# Shaping a nanobody interface on a phosphohistidine phosphatase

The target is phosphohistidine phosphatase from Thalassobaculum: MITLHLMRHAKSDWDGGEADHDRPLAPRGERAAAAMAVYCRQQGIAPDFVLCSSARRTRDTLEILRAGLPEGVPVETTRDIYMASAAQLVARLKSIPVRARVALVIGHNPGMEDAVGLLTGAGVGVKFPTCALATLEAASGWAALAPKGADLRRFITPKDLV

The starting nanobody, numbered sequentially: QVQLVESGGGLVQAGGSLRLSCAASGSIFLIIGKGWYRQAPGKQRELVAVIRFLGSKYYADSVEGRSTISSDNAKNTVYLQLSSLKPEDTAVYYCNAEGVPLSPKIQLEDYWGQGTQVTVSS

Folding the sequences together gives this model.
Amino acid sequence: MITLHLMRHAKSDWDGGEADHDRPLAPRGERAAAAMAVYCRQQGIAPDFVLCSSARRTRDTLEILRAGLPEGVPVETTRDIYMASAAQLVARLKSIPVRARVALVIGHNPGMEDAVGLLTGAGVGVKFPTCALATLEAASGWAALAPKGADLRRFITPKDLV
Amino acid sequence: QVQLVESGGGLVQAGGSLRLSCAASGSIFLIIGKGWYRQAPGKQRELVAVIRFLGSKYYADSVEGRSTISSDNAKNTVYLQLSSLKPEDTAVYYCNAEGVPLSPKIQLEDYWGQGTQVTVSS
């Protein structure tokens, strides 16, 4: 059995003049990521592997979120999931190390929202806002991830935490 | 139970320098912003400088070019170096931190120190 946590990056800043890939978090996004870090700590969300998009906004989200995660968790930062479609994202998830049991993936919409829909068959039923977290469980390993092959166990947004 | 303790204030002659320090202690889980405000007698409290967890810095126009904010996240400490001090810099300087305590209700909070007096003689 594997556990997959999917998080959309926190809200980014629009007016810095940076290319999309390099846009920083907005202060509101920093606050949301901090709230989610506390949530992860309190709920015992303890990934043993992290896959993070190379974009600044996903890396910034992870840097704040680390306060709520286990120390020393392996992190792979990759452009492969930068603005990835659901199909591209799922294909990349199949390459998560076999020994990883609980993965956290920080990425982008619409790929994140669509991937939850693909893997669960039902999705979350609502918009997938920035810094939201979906938790999926599958009886398979990573390489055998398939459409409708996972169950949605949790969907939480920063708004739900207030 | 979060406490911010300022130090480094005092009396200094115009043109001089001071380094203010603020150490955070207590049950703070995560601090995402730290800064300095000041309040002169009869004036409103004003921002001096702020540093975000991710390193972004902002300075009020009145101290830009004469101040440097920095932090040591391992020590939960923020520093403000003031130079070329002027009599109008005379104020009580307050440390501020924006953070999230480890508590059943997840809520961002502002924490304030008691302040440290800076007096610049002409």
């Amino acid at each position: 059995m594997i556990t997959l946590h999917l998080m959309r990056h926190a809200k980014s800043d629009w007016d810095g003049g940076e290319a999309d890939h390099d846009r920083p978090l907005a202060p509101r996004g920093e606050r949301a990521a901090a709230a989610m870090a506390v949530y992860c700590r309190q709920q015992g969300i303890a990934p043993d592997f992290v896959l993070c998009s190379s974009a600044r906004r996903t890396r910034d989200t992870l840097e704040i979120l680390r306060a709520g995660l286990p120390e020393g968790v392996p992190v792979e930062t990759t452009r492969d999931i930068y603005m990835a479609s659901a199909a591209q994202l799922v294909a990349r998830l199949k390459s998560i190390p076999v020994r990883a049991r609980v993965a956290l993936v920080i990425g982008h919409n619409p790929g994140m929202e669509d991937a939850v829909g693909l893997l669960t068959g039902a999705g979350v039923g609502v918009k997938f806002p920035t810094c939201a977290l979906a938790t999926l469980e599958a009886a398979s390993g990573w390489a055998a991830l398939a459409p409708k092959g996972a169950d949605l166990r949790r969907f939480i947004t920063p708004k739900d935490l207030v | 139970q979060v406490q911010l303790v300022e130090s480094g204030g005092g009396l200094v002659q115009a043109g001089g320098s001071l380094r203010l320090s603020c150490a955070a202690s207590g049950s703070i889980f995560l601090i995402i912003g730290k800064g300095w405000y000041r309040q002169a007698p009869g004036k409103q409290r004003e921002l001096v400088a702020v540093i975000r967890f991710l390193g972004s810095k902002y300075y009020a126009d009145s101290v830009e070019g004469r101040s440097t904010i920095s932090s040591d996240n391992a020590k939960n400490t923020v520093y403000l170096q003031l130079s070329s001090l002027k009599p109008e810099d005379t104020a009580v300087y307050y440390c501020n931190a924006e953070g999230v305590p480890l508590s059943p209700k997840i809520q961002l909070e502002d924490y304030w120190g008691q302040g440290t007096q800076v007096t610049v003689s002409s």

Every structure and binding outcome here is computed, not measured.

## Trial 1: F53Y/L102D

In the starting design, our first reference, the binder's Phe53 rests against target Glu63 and Ile64, while its Leu102 grazes target Val38, Arg41 and Gln42. The pair is predicted to bind better and becomes the reference. Tyr53 keeps only Ile64, but Asp102 forms a salt bridge with Arg41. That charge pairing plausibly explains the gain, though neither change is tested alone.

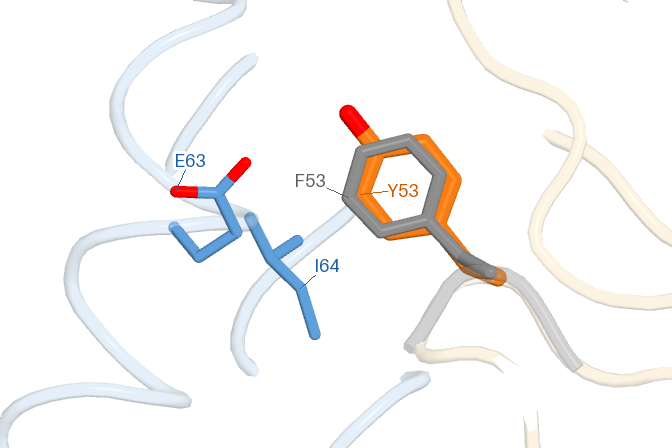
F53Y beside target Glu63 and Ile64, with the old side chain gray, the new one orange and target residues blue. Only one of the repeated predictions is pictured each time, with dashes for its possible hydrogen bonds; the text follows the consensus of the predictions, so the two can differ.

## Trial 2: Y53S/P104F

Binder Tyr53 leans on target Ile64, and Pro104 only brushes target Gln42. The calculation strongly disfavors these changes, finding no reliable binding mode. Losing the aromatic cover on Ile64 or proline's restraint on CDR3 could be responsible.

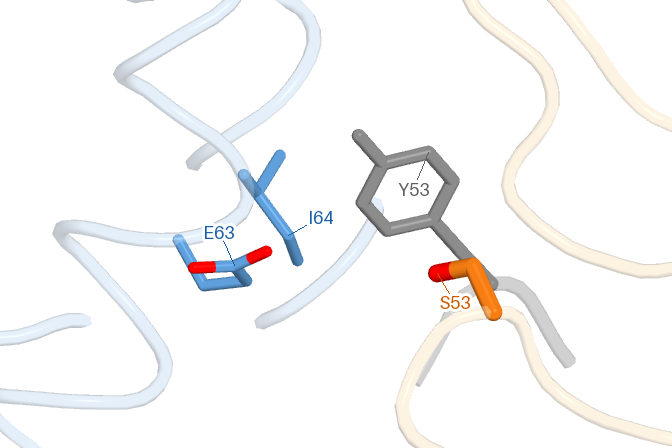
Y53S with target Glu63 and Ile64.

## Trial 3: R52T/V100W

Binder Arg52 touches target Pro27 and pairs with Glu30; Val100 sits on target Ala34 and Val38. Predicted binding is about the same, so the reference stays. Thr52 trades the salt bridge for a hydrogen bond, and Trp100 also reaches Ala35. Binder Ile32 and Tyr53 gain contacts while Leu30, Ser103 and Ile106 lose some, so the effects may cancel.

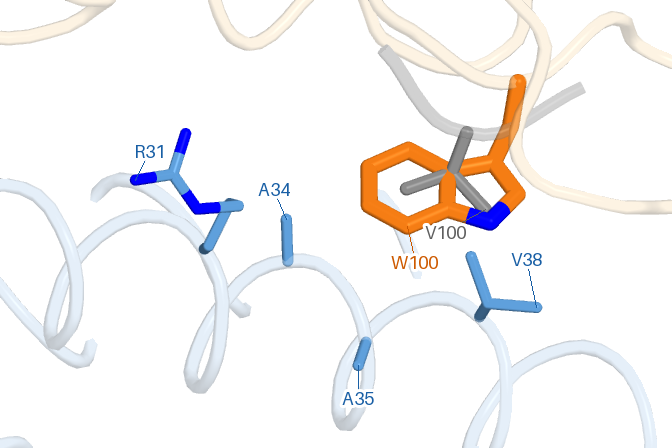
V100W among target Arg31, Ala34, Ala35 and Val38.

## Trial 4: E98D/P104H

The binder's Glu98 lies along target Arg31 in a salt bridge, and Pro104 skims target Gln42. The predicted effect is strongly negative, with no dependable placement of the nanobody. Aspartate keeps the charge but may be too short for the bridge. As in trial 2, however, the proline is also gone.

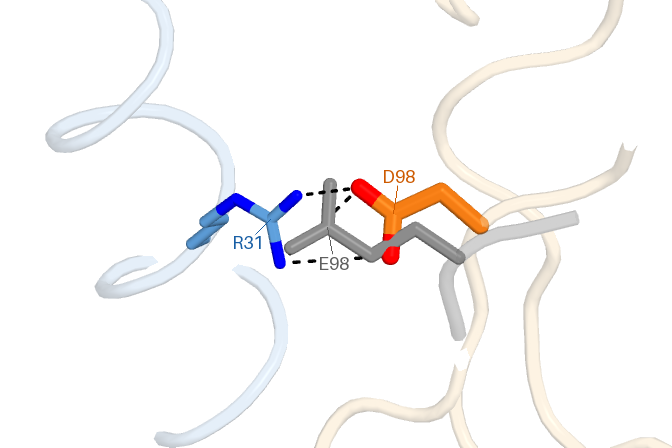
E98D next to target Arg31.

## Trial 5: I32L/G33V/L108F

Binder Ile32 and Leu108 both lie against target Arg31, while Gly33 makes no lasting contact. Here the modelled interface improves greatly, and all three changes enter the reference.

Leu32 and Phe108 each add Ala34, whose small side chain lets hydrophobic groups approach the helix closely. Binder Tyr53 picks up Glu63 and the Pro104 backbone bonds to Gln42, although Leu30, Val100 and Ile106 shed contacts. Better coverage of Arg31 and Ala34 is a likely contributor; Val33 stays off the target but might steady the loop.

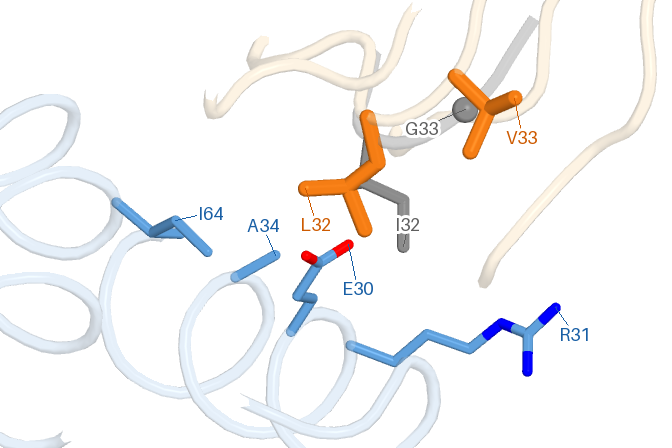
I32L/G33V with target Glu30, Arg31, Ala34 and Ile64.

## Trial 6: S56R/Y58K

Neither Ser56 nor Tyr58 of the binder touches the target consistently. The variant is favored by the calculation and takes over as the reference. The new Arg56 forms a salt bridge with target Asp13, rests on Pro24 and hydrogen-bonds to the Leu25 backbone. Arginine's reach and multiple donors suit these loop residues and probably supply the benefit, since Lys58 finds no stable partner.

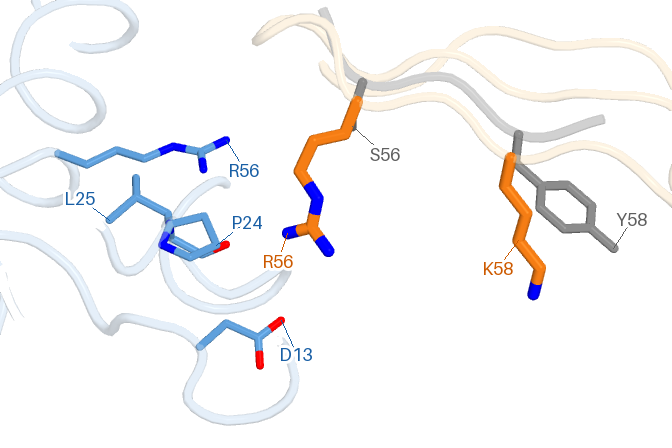
S56R/Y58K near the target's Asp13, Pro24, Leu25 and Arg56.

## Trial 7: F29H/L54F

Binder Phe29 spans target Ala37, Val38, Arg41, Ala67 and Gly68; Leu54 nestles among target Glu30, Asp60, Glu63 and Ile64. This combination is predicted to bind much worse. His29 hydrogen-bonds to Arg41 but leaves both alanines and the glycine, suggesting a poor exchange for nonpolar packing. Phe54 keeps leucine's partners, yet its bulk may nudge CDR2: Tyr53 loses Glu63, and binder Arg56 loses its bond to Leu25.

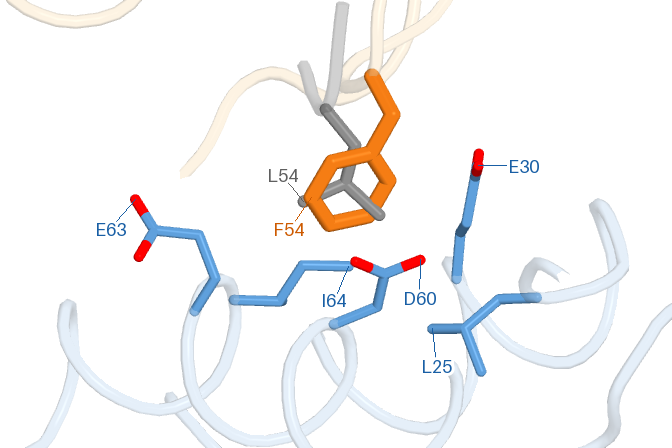
L54F amid target Leu25, Glu30, Asp60, Glu63 and Ile64.

## Trial 8: R52I/L54P/F108L

On the binder, Arg52 pairs with target Glu30, Leu54 lies between Glu30 and Ile64, and Phe108 covers Arg31 and Ala34. The calculation heavily disfavors the set and cannot place it convincingly. Isoleucine offers Glu30 no polar partner, proline may distort CDR2, and leucine is smaller than the ring it replaces; any of these could matter.

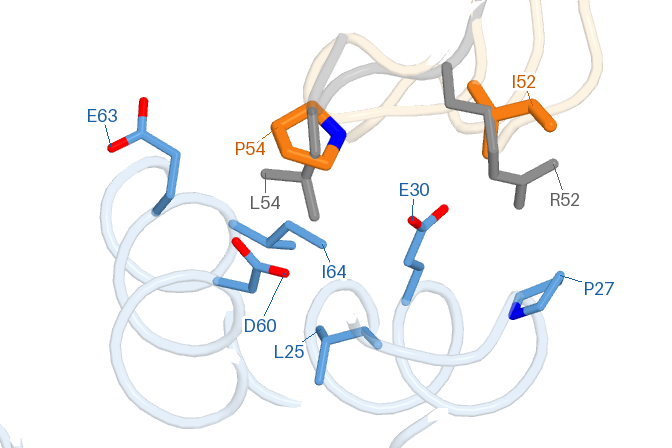
L54P/R52I laid onto the earlier design's pose, beside target Pro27, Glu30, Asp60, Glu63 and Ile64.

## Trial 9: F29I/R56K/I106V

Binder Phe29 covers the patch around target Ala37, and binder Arg56 holds Asp13, Pro24 and Leu25. Ile106 touches target Ala35, Val38, Tyr39 and Leu161. The modelled interface deteriorates sharply. Ile29 misses Ala37 and Gly68, Val106 falls short of Tyr39, and Lys56 makes no persistent contact. Each substitution looks conservative, but reach and shape seem to matter beyond hydrophobicity or charge.

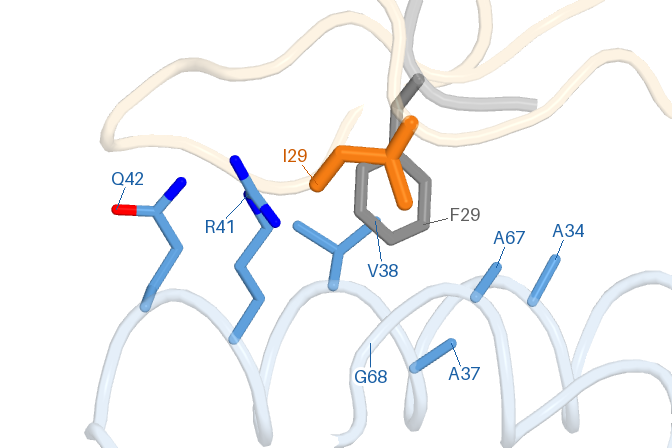
F29I with target Ala37, Val38, Arg41, Ala67 and Gly68.

## Trial 10: F29Y/D102F/P104L

Binder Phe29 lies over target Ala37, Ala67 and Gly68, Asp102 pairs with Arg41, and the Pro104 backbone bonds to Gln42. The predicted effect is negative. Tyr29 leaves that patch for Val38, Arg41 and Gln42, perhaps because its hydroxyl fits poorly there. Phe102 drops the salt bridge and Leu104 the hydrogen bond, so all three are suspects.

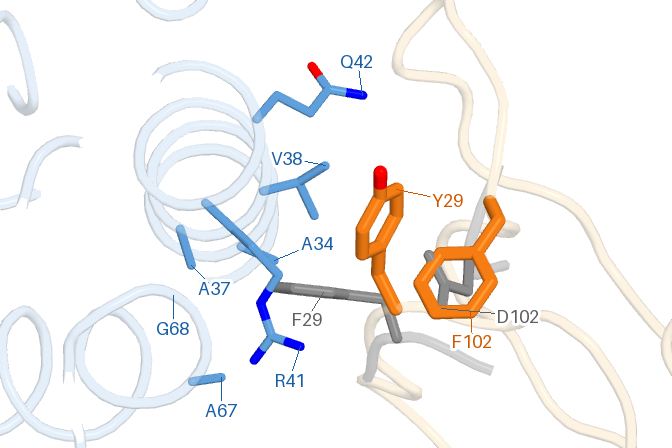
F29Y/D102F around target Ala37, Val38, Arg41, Gln42, Ala67 and Gly68.

## Trial 11: L30M/L54I/F108W

The binder's Leu30 touches target Ala34, Leu54 meets Glu30, Asp60, Glu63 and Ile64, and Phe108 rests on Arg31 and Ala34. Together the changes are predicted to bind far worse. Ile54 loses Glu63, but Trp108 keeps its partners, and Met30 and binder Leu32 both gain Ile64. The contacts do not explain so large a drop.

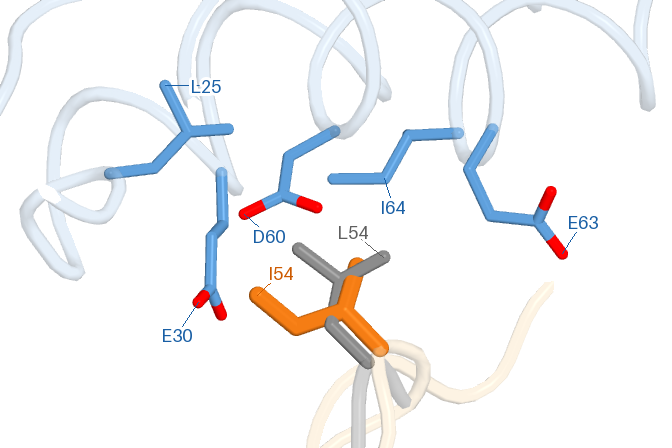
L54I with target Leu25, Glu30, Asp60, Glu63 and Ile64.

## Trial 12: L32T/R52W

Binder Leu32 lies across target Glu30, Arg31 and Ala34, and Arg52 contacts Pro27 and Glu30. The calculation disfavors this pair. Thr32 hardly reaches the helix, while Trp52 keeps the packing without the salt bridge, and new CDR2 backbone bonds to Glu30 apparently fail to compensate. Trial 3 tolerated losing that bridge, albeit with a hydrogen bond in its place, so the lost leucine may matter more.

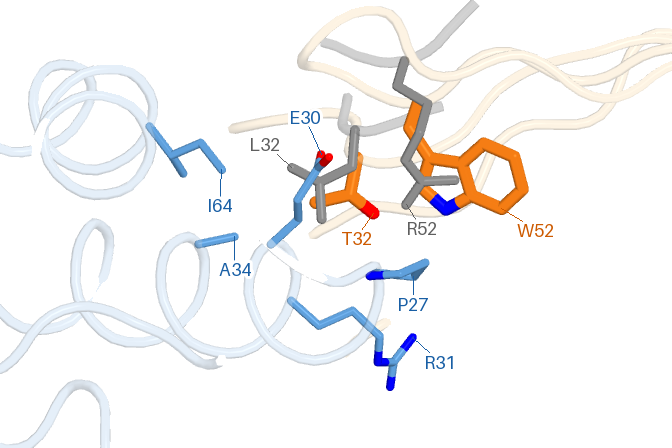
L32T/R52W beside target Pro27, Glu30, Arg31, Ala34 and Ile64.

## Trial 13: L32W/S103Y

Binder Leu32 again starts on target Glu30, Arg31 and Ala34, and Ser103 makes a backbone hydrogen bond to target Gln42. A large deterioration of the modelled interface follows. Tyr103 keeps the bond, but Trp32 loses Glu30 and binder Tyr53 loses Glu63, while Phe108 gains Ala35 and Val162. Crowding by tryptophan is possible, though the contacts leave the size of the loss unexplained.

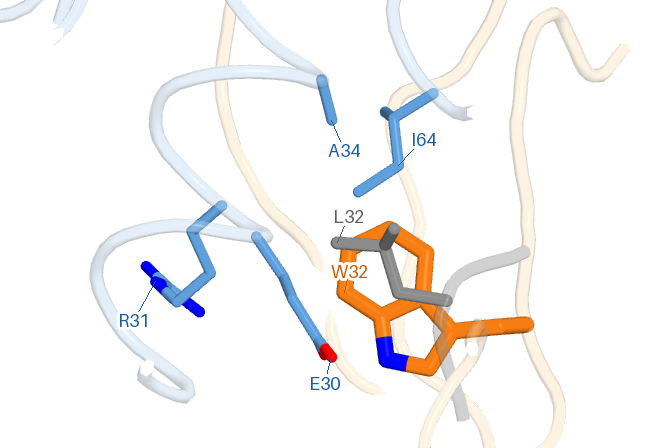
L32W against target Glu30, Arg31, Ala34 and Ile64.

## Trial 14: F29V/I106V/F108Y

These binder positions all meet one target helix: Phe29 around Ala37, Ile106 around Tyr39, and Phe108 at Arg31 and Ala34. The predicted effect is markedly negative. Val29 gives up Ala37 and Gly68, Val106 gives up Tyr39, and Tyr108 bonds to the Arg31 backbone but leaves Ala34. Binder Asp102 gains a hydrogen bond to Gln42 as Pro104 loses its own. Thinner hydrophobic coverage is the likely cost.

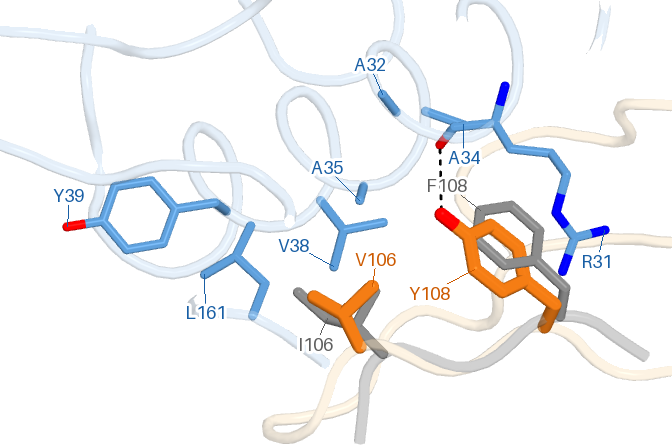
I106V/F108Y with target Arg31, Ala34, Ala35, Val38, Tyr39 and Leu161.

## Trial 15: L32M/P104S/F108W

Binder Leu32 and Phe108 share target Arg31 and Ala34, Leu32 also touches Glu30, and Pro104 bonds to Gln42 through its backbone. The variant is strongly disfavored by the calculation. Met32 exchanges Glu30 and Arg31 for Ile64, Trp108 loses Ala34, and Ser104 merely brushes Gln42. Both the packing and the CDR3 backbone fit appear to suffer.

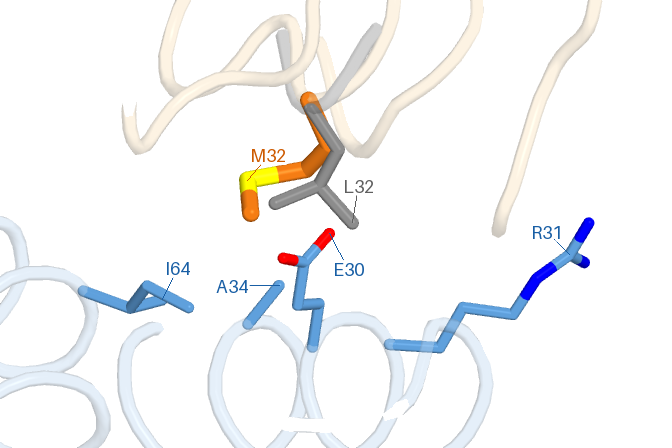
L32M near target Glu30, Arg31, Ala34 and Ile64.

## Trial 16: R56H/I106V

Binder Arg56 engages target Asp13, Pro24 and Leu25, while Ile106 reaches Ala35, Val38, Tyr39 and Leu161. This design is predicted to bind worse. His56, shorter and usually neutral, only grazes the target's Pro24, Glu30 and Arg56. Val106 loses Tyr39 and Leu161, so lost reach at either position could account for the result.

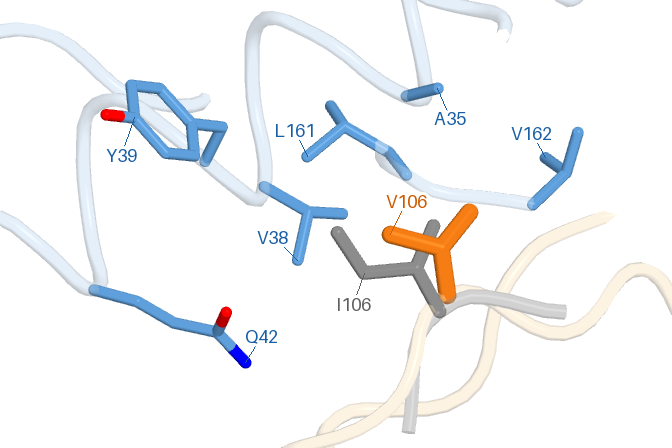
I106V among target Ala35, Val38, Tyr39 and Leu161.

## What this target wants

The best design is the reference from trial 6, carrying I32L/G33V/F53Y/S56R/Y58K/L102D/L108F. It has a confidently modelled interface and is predicted to bind far better than the start.

Its sequence: QVQLVESGGGLVQAGGSLRLSCAASGSIFLILVKGWYRQAPGKQRELVAVIRYLGRKKYADSVEGRSTISSDNAKNTVYLQLSSLKPEDTAVYYCNAEGVPDSPKIQFEDYWGQGTQVTVSS

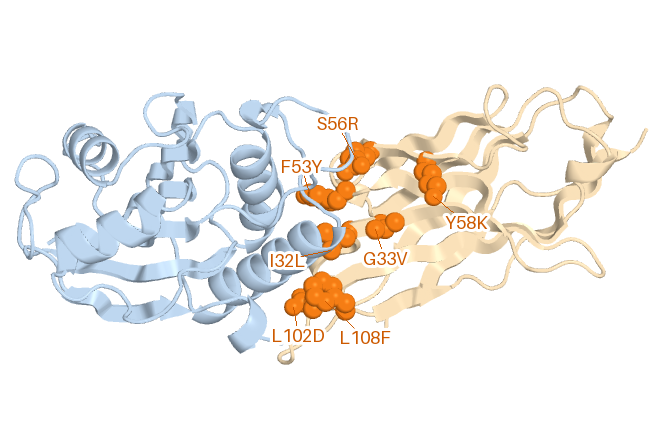
The final complex, with the target pale blue, the binder pale orange and side chains that differ from the start as orange spheres.

The predictions favor closely fitted hydrophobic side chains on the target's helices, with the caveat that every trial combined changes. Binder Phe29 lays a nonpolar ring over Ala37, Val38, Ala67 and Gly68. Leu32 and Phe108 cover Arg31 and Ala34, Tyr53 and Leu54 meet Glu63 and Ile64, and Ile106 extends to Tyr39 and Leu161.

Around this packing, the calculations favor complementary charges: binder Arg56 for target Asp13, Glu98 for Arg31, and Asp102 for Arg41. Position 52 seems to want a polar partner for Glu30, and it and position 100 show some latitude. Pro104 is worth keeping, since every variant lacking it fares worse in the models.

The predictions argue against shortening binder residues 29, 56 or 106, adding polarity at 29 or 108, and putting larger rings at 32, 54 or 108. Even near matches, such as lysine for arginine, can lose the modelled contacts that hold this interface together.